Shaping a nanobody against a YpoC-like protein

A phenylalanine on a helix, with a small alanine beside it and another a turn away, marks the site we are looking at. It belongs to a YpoC-like domain-containing protein from Bacillales, and our binder is a nanobody. Every structure and every effect on binding here comes from computation, and none has been measured.

Here is the target: MSERHFPLDTVFNQWYSEKDGIAKFFRDRNTQAARAPMKKHIANFFAVLFEINNLQLNNSDEVIEQVDKLKIKPINSKERLSFLIESPTHYHSFIQLSEMFEELEKQYRKLLAIEQNKTRITDQ

And here is the starting nanobody: QVQLQESGGGLVQPGGSLRLSCAASGTTFAFTFMGWYRQAPGKERELVASIASGGYSAYAESVEGRFTISRDNVKNTLYLQMNSLKPEDTAMYYCRDLLSSSWGQGTQVTVSS

Here is the predicted structure of the unmutated complex.
Amino acid sequence: MSERHFPLDTVFNQWYSEKDGIAKFFRDRNTQAARAPMKKHIANFFAVLFEINNLQLNNSDEVIEQVDKLKIKPINSKERLSFLIESPTHYHSFIQLSEMFEELEKQYRKLLAIEQNKTRITDQ
Amino acid sequence: QVQLQESGGGLVQPGGSLRLSCAASGTTFAFTFMGWYRQAPGKERELVASIASGGYSAYAESVEGRFTISRDNVKNTLYLQMNSLKPEDTAMYYCRDLLSSSWGQGTQVTVSS
Repeated sequence: MSERHFPLDTVFNQWYSEKDGIAKFFRDRNTQAARAPMKKHIANFFAVLFEINNLQLNNSDEVIEQVDKLKIKPINSKERLSFLIESPTHYHSFIQLSEMFEELEKQYRKLLAIEQNKTRITDQ
Repeated sequence: QVQLQESGGGLVQPGGSLRLSCAASGTTFAFTFMGWYRQAPGKERELVASIASGGYSAYAESVEGRFTISRDNVKNTLYLQMNSLKPEDTAMYYCRDLLSSSWGQGTQVTVSS
């Protein structure tokens, strides 16, 4: 079986390539133009968050309530994500989303390094 | 307000296949984080697959390798291809925008041995 990592790098790379454009929408007070890309990246963040934690939700009505139980997540993720969902076009939401992507990526990169040390890819 | 309507459920033998569809109304479907949930009698709903706006998808361990989630952002439609169905897959299946409170009415999948 070939080694396949998730294309999670694509989610992080899309955020980093697009975030300056979103920042410009907020600097120009064009919050309507920020709405679509903010919602896109909020959804992408949740997708990566669930994938890194192996999608262990047993209660569909509590997606946001399950965030505190995730092992790999930014600090205070439940409160920060709740605000993003409620107010995706607020400048504070852009700041929080940017910080959360950086925090999650750092944790994810550490996880990859640990797993690569434990996993022998060549033969065995 | 987004309206979701599932279809494609039915009765199928073990090992069979079904393809579920979820029609979404609204102009923002392309930017959603969508998922399929299922609920067996007497149990809580569980998320079985999710897909982000760019196509990135994830699966519950119990369905990985058998189910495939996909989306068509032109037709505003979410799909779940279910292969190698088992009796334990019997449930009402719902689509949902994972970041909202909107649910469809569900479509019944019954896998009868």

We number straight along each chain, without an antibody numbering scheme. That phenylalanine is the target's F46, and the alanines are A47 and A43. At the outset, the nanobody's F33, in CDR1, rests on target F46 and A47, while L99, in CDR3, meets target A43, F46 and I85. Y56, in CDR2, lies against target F6, L8, A47 and E51. Elsewhere, the nanobody's F31 touches target A36, and its framework L47 meets target L55 and L57.

Each step mutates the parent sequence, meaning the best design so far, and is judged against it. Only a helpful step replaces the parent.

1. We begin with F to L at position 31 and Y to W at position 56, a pair predicted to be harmless. The old rings lie against target A36 and the patch around target E51, respectively. The mutant cannot be placed reliably on the target, so we cannot say whether the replacements take over those contacts. With nothing gained, the parent stays.

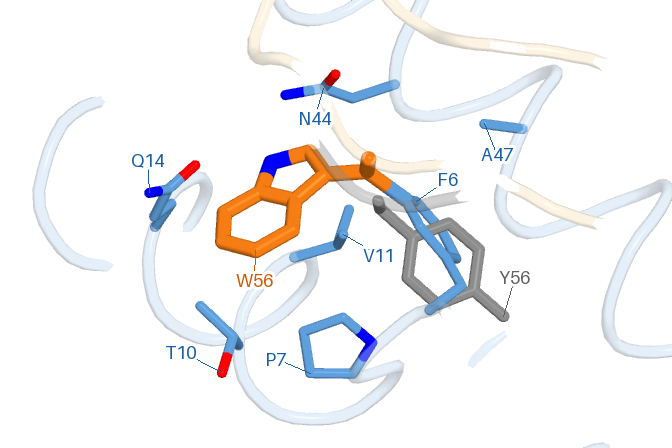
Y to W at position 56 near target F6, P7, N44 and A47, with the old side chain gray, the new one orange and target residues blue. Dashes in these pictures mark polar contacts in a single prediction; the text counts only contacts that most of the models share.

2. Now take F to T at position 31, F to A at 33, S to N at 53 and Y to W at 56. Together they are predicted to be harmful. Alanine removes the ring that covers target F46 and A47, a plausible cost, while S53 only brushes target K40 and N44. With four mutations and an uncertain bound structure, we cannot assign the blame.

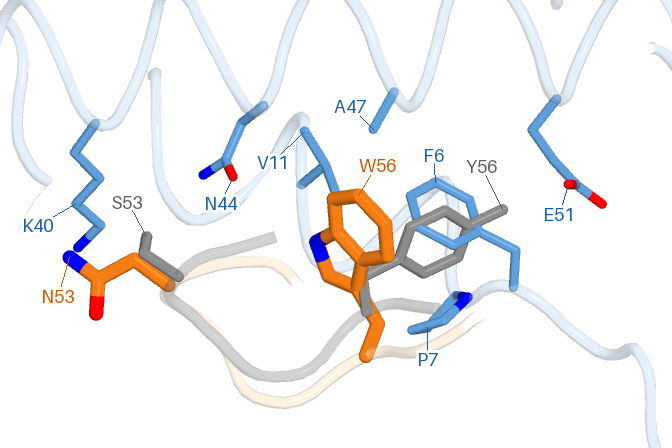
Y to W at position 56 and S to N at 53, with target F6, K40, N44, A47 and E51.

3. A to L at position 52, in CDR2, is predicted to be harmful. The alanine sits just within reach of target A43, N44 and A47. We have no dependable placement for the leucine, but a larger side chain may simply lack room so close to the helix.

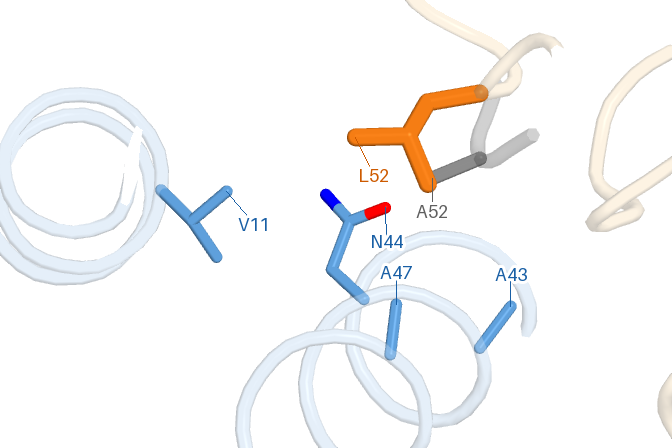
A to L at position 52, beside target A43, N44 and A47.

4. Next come G to P at position 54, A to V at 58, R to G at 96 and L to A at 99, and the prediction is that they are harmful. The first three original residues make only glancing contacts, whereas L99 fits against target A43, F46 and I85. Shortening it could give up hydrophobic contact, and the proline and glycine could disturb their loops. The mutant's geometry is too uncertain to decide.

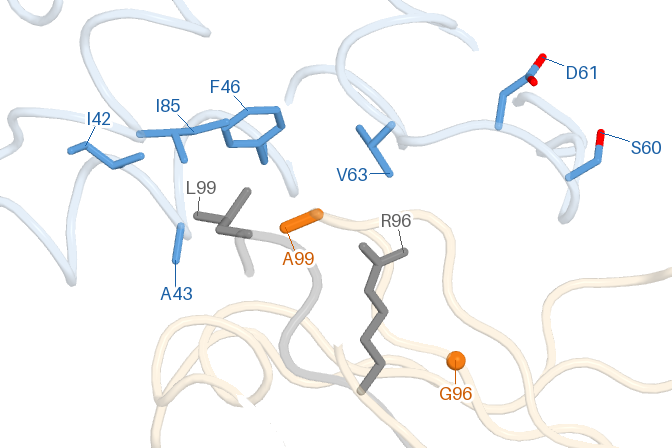
L to A at position 99 and R to G at 96, with target A43, F46, D61, V63 and I85.

5. Within CDR1, T to A at position 32 with F to L at 33 is predicted to be harmless. T32 grazes target A43, and F33 covers target F46 and A47. Leucine keeps the hydrophobic character of the ring it replaces, although where it settles is unresolved. Neither mutation is carried forward.

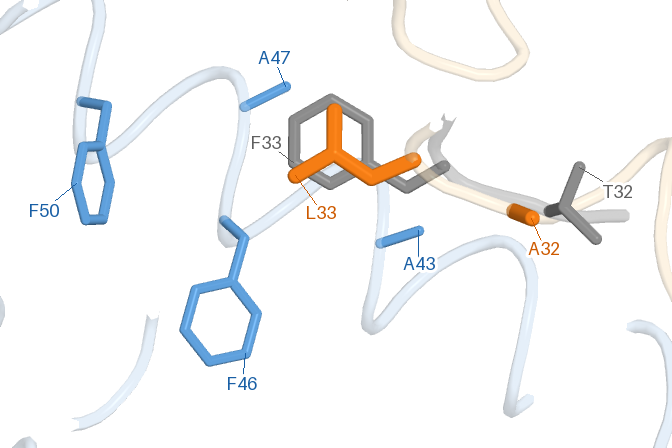
F to L at position 33 and T to A at 32, facing target A43, F46, A47 and F50.

6. What about F to L at position 33 alone? It is predicted to be harmful. Leucine offers less surface than phenylalanine to target F46 and A47, yet we have just seen it tolerated alongside A32. Its cost seems to depend on its neighbour, and without a trustworthy structure for either mutant, the contacts do not explain why.

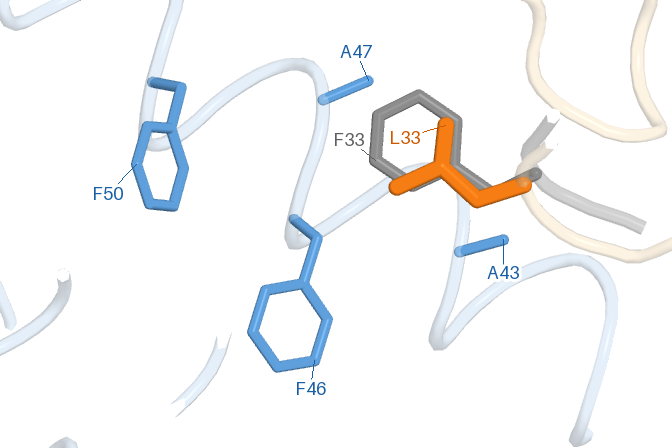
F to L at position 33, with target A43, F46, A47 and F50.

7. Y to E at position 59, in CDR2, is predicted to be neutral. The tyrosine only skims target L55, and the glutamate's placement is unclear. Trading an aromatic ring for a charge is a big chemical change, so this position probably contributes little. We keep the parent.

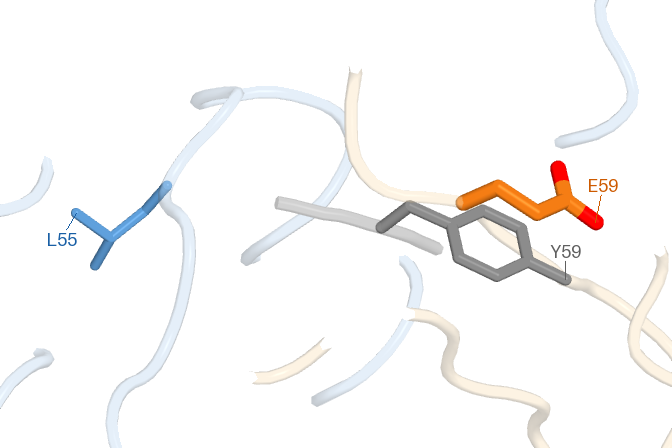
Y to E at position 59, near target L55.

8. We turn to F to I at position 29, F to V at 31, S to K at 57 and L to I at 98, a set predicted to be harmful. In the parent, F29 and S57 have no lasting contact, F31 meets target A36, and L98 lightly touches target V63. No convincing complex emerges for the mutant, and these modest contacts point to no single cause.

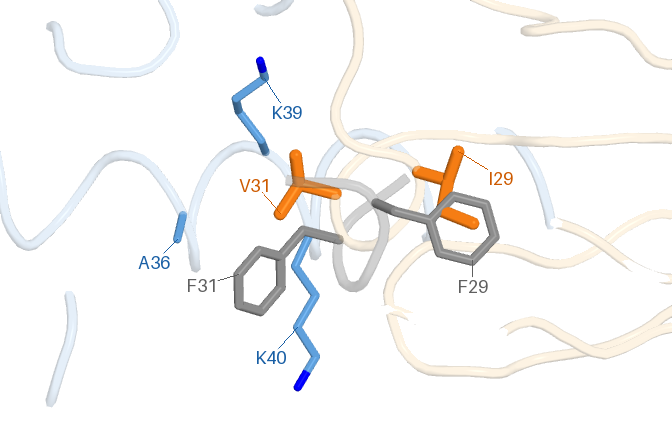
F to V at position 31 and F to I at 29, with target A36, K39 and K40.

9. G to V at position 55, in CDR2, is predicted to be helpful. Neither residue holds a steady contact with the target, so direct packing does not explain it. Over in CDR3, however, R96 gains a hydrogen bond to the backbone of target D61. Valine allows fewer backbone shapes than glycine, so it may steady its loop and shift how the nanobody sits. V55 enters the parent sequence.

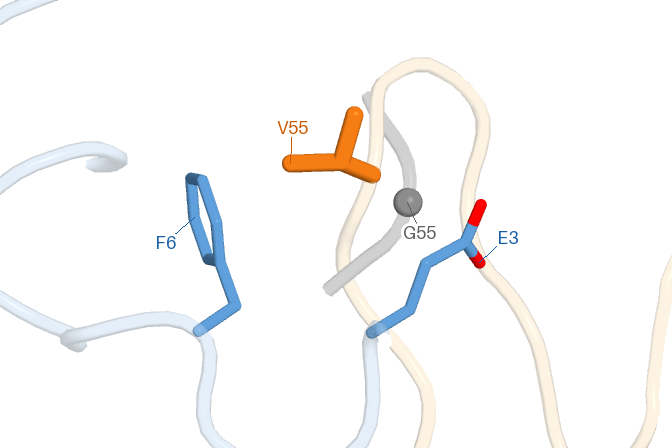
G to V at position 55, with target E3 and F6.

10. Along the same loop, A to K at position 58 is predicted to be helpful. Alanine scarcely reaches target E51, but the long, positively charged lysine forms a salt bridge with it. The nanobody's F31 also picks up contacts with target I42 and I85. The charge pair is the most direct explanation, and we carry K58 forward.

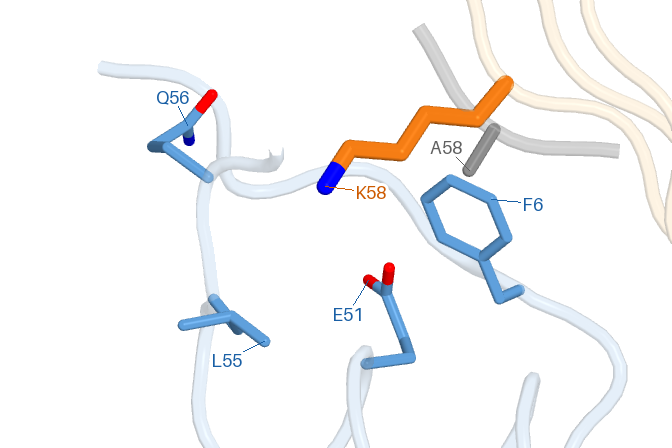
A to K at position 58, among target F6, E51, L55 and Q56.

11. F to V at position 33 with S to H at 101 is predicted to be severely harmful. In this parent, F33 spans target A43, F46, A47 and F50, and S101, in CDR3, makes a hydrogen bond to target E62. Valine is probably too short to cover that patch, and histidine may not reproduce the serine's bond. The mutant has no well-defined binding arrangement, and either mutation could contribute.

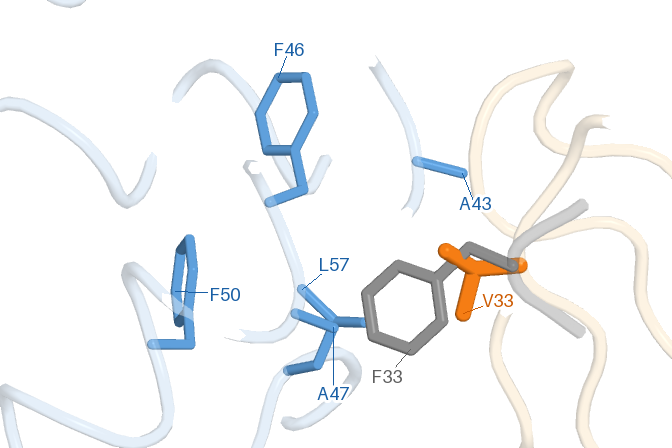
F to V at position 33, with target A43, F46, A47, F50 and L57.

12. K to S at position 58 is predicted to be harmful. The salt bridge to target E51 disappears, serine finds no stable partner, and the nanobody's F31 loses its contact with target I42. Both alanine and serine fall behind lysine here, which suggests that reach and positive charge are what count. K58 stays.

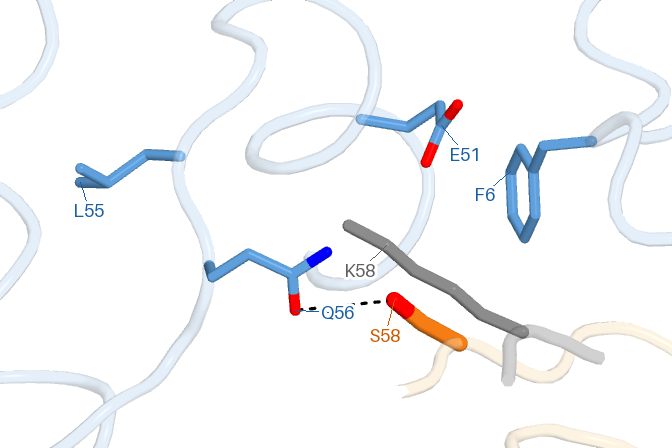
K to S at position 58, among target F6, E51, L55 and Q56.

13. Now consider A to E at position 30 and L to I at 98, which together are predicted to be helpful. In CDR1, a faint contact with target K39 becomes a salt bridge. In CDR3, isoleucine nestles against target L57 and V63, which leucine only brushes. The gain comes even though the nanobody's F31 lets go of target I42 and I85. Both mutations make chemical sense, but we cannot divide the credit, and both join the parent.

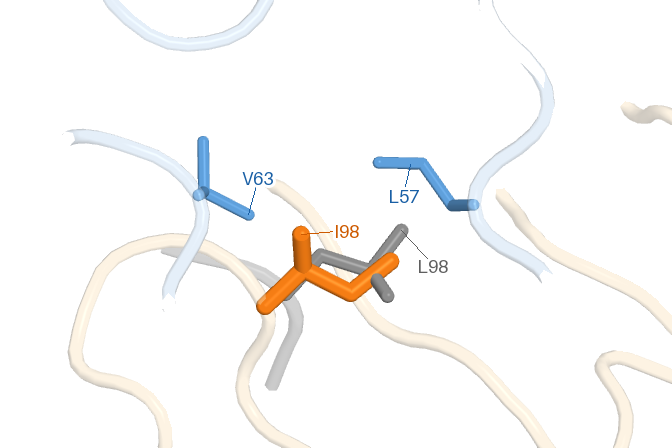
L to I at position 98, beside target L57 and V63.

14. On its own, F to V at position 31 is predicted to be harmless. By now the phenylalanine has no persistent contact, and although valine leans on target K40, that brings no clear advantage. The large ring appears dispensable in this setting. The parent is unchanged.

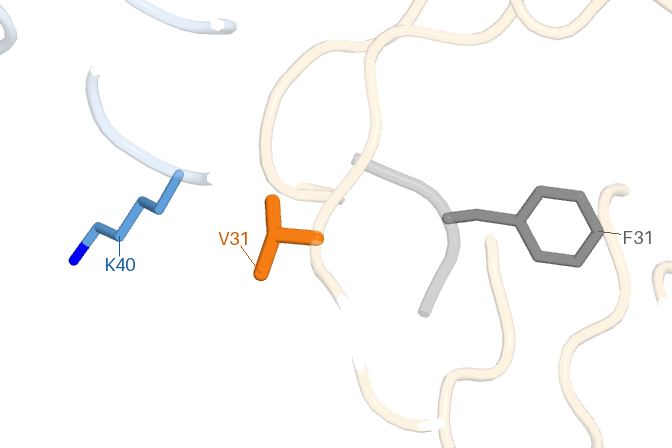
F to V at position 31 near target K40, with the old binder laid onto the new pose.

15. T to D at position 28, F to V at 31, S to I at 57 and S to T at 100 are, as a group, predicted to be helpful. None of the old residues holds the target steadily. Afterwards, D28 just reaches target R35, an opposite charge, and T100 grazes target I85, while V31 and I57 have no regular partner. Elsewhere, the backbone of the nanobody's E30 gains a hydrogen bond to target K39, L99 gains packing against target I85, and Y56 gains target A47 while losing target P7. The benefit may come from this general resettling. All four are carried forward.

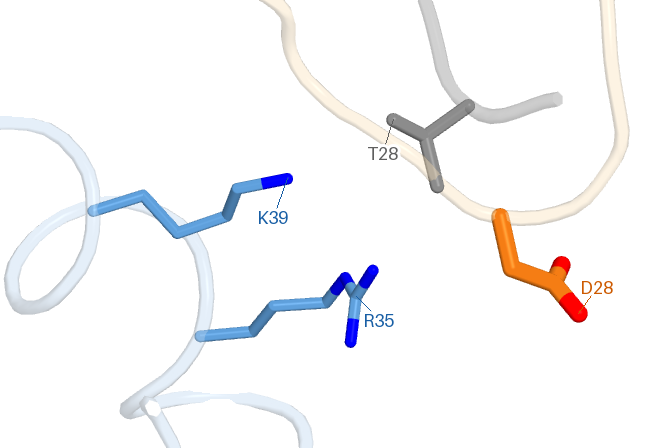
T to D at position 28, with target R35 and K39.

16. D to N at position 28 with A to P at 52 is predicted to be harmful. N28 lightly touches target R35 and K39 but has no negative charge to offer them. Proline presses on target A47, where alanine makes only light contact, and the nanobody's L99 loses target I85. Lost charge attraction or crowding at the helix could each be responsible.

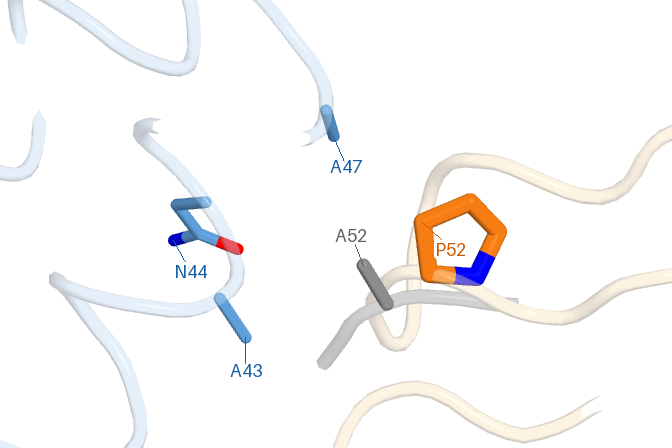
A to P at position 52, beside target A43, N44 and A47.

17. For I to T at position 98, the predicted effect is harmful. Isoleucine sits snugly against target L57, whereas threonine only skims target L57 and V63. Both side chains branch close to the backbone, so branching alone seems insufficient. These greasy neighbours probably favor the larger, nonpolar residue, and we keep I98.

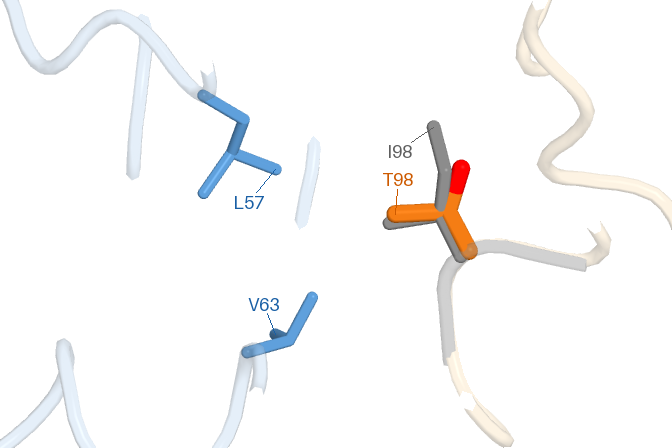
I to T at position 98, beside target L57 and V63.

18. S to Y at position 53, in CDR2, is predicted to be harmful. Serine makes a hydrogen bond to the backbone of target K40, while tyrosine lies against that residue without making the bond. Both carry a hydroxyl, but tyrosine holds it much farther out, and the added packing apparently does not repay the loss.

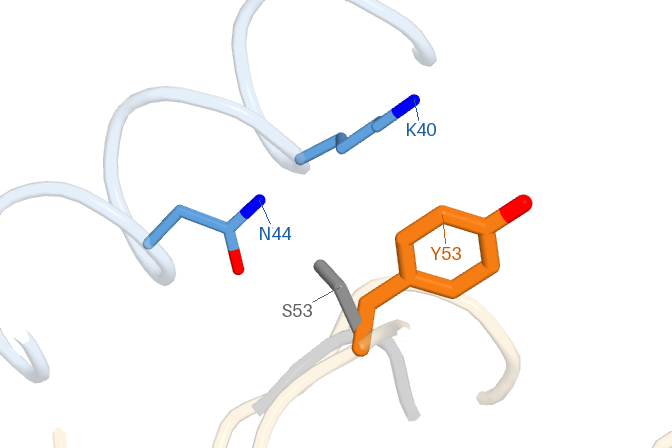
S to Y at position 53, with target K40 and N44.

The best design overall is the parent sequence from step 15: QVQLQESGGGLVQPGGSLRLSCAASGTDFEVTFMGWYRQAPGKERELVASIASGVYIKYAESVEGRFTISRDNVKNTLYLQMNSLKPEDTAMYYCRDILTSSWGQGTQVTVSS

It carries D28, E30, V31, V55, I57, K58, I98 and T100. It is predicted to be far better than the starting nanobody, and its interface is modelled with confidence.

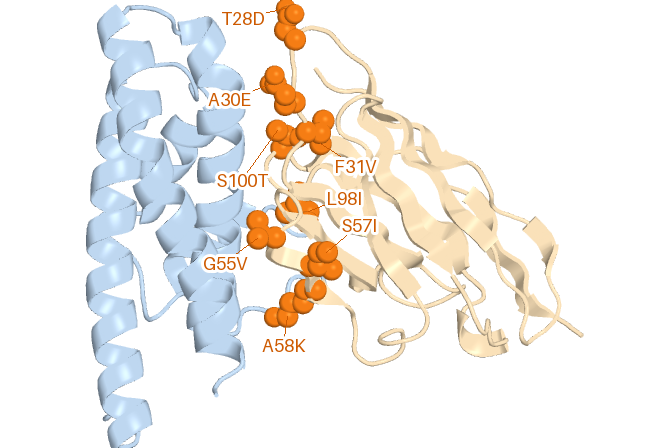
The whole final complex, with the target pale blue, the binder pale orange and side chains that differ from the start as orange spheres.

So what does this target want? At the centre, the predictions favor hydrophobic cover: an aromatic F33 over target F46, A47 and F50, with L99 against target A43, F46 and I85. On the target's loop, L57 takes nonpolar partners in the nanobody's I98 and L47. That loop also offers its backbone for hydrogen bonds, at target L57 to the framework's Y37, and at target S60 and D61 to the nanobody's R96.

Around this centre, the predictions favor matching charges. The clearest case is lysine at 58 facing target E51, which also takes a hydrogen bond from the nanobody's Y56. Acidic residues at 28 and 30 appear to suit target R35 and K39, with E30 ending up in a salt bridge to target R35, though both arrive alongside other mutations. In CDR2, the preference is for a small residue at 52, a short hydrogen-bonding one at 53, and valine over glycine at 55. Positions 31 and 59 look more forgiving.

The predictions argue against adding bulk at 52 or 53, shortening the lysine at 58, or putting a smaller, polar residue at 98. They also make shrinking the ring at 33 a risk, tolerated here only as leucine next to alanine at 32.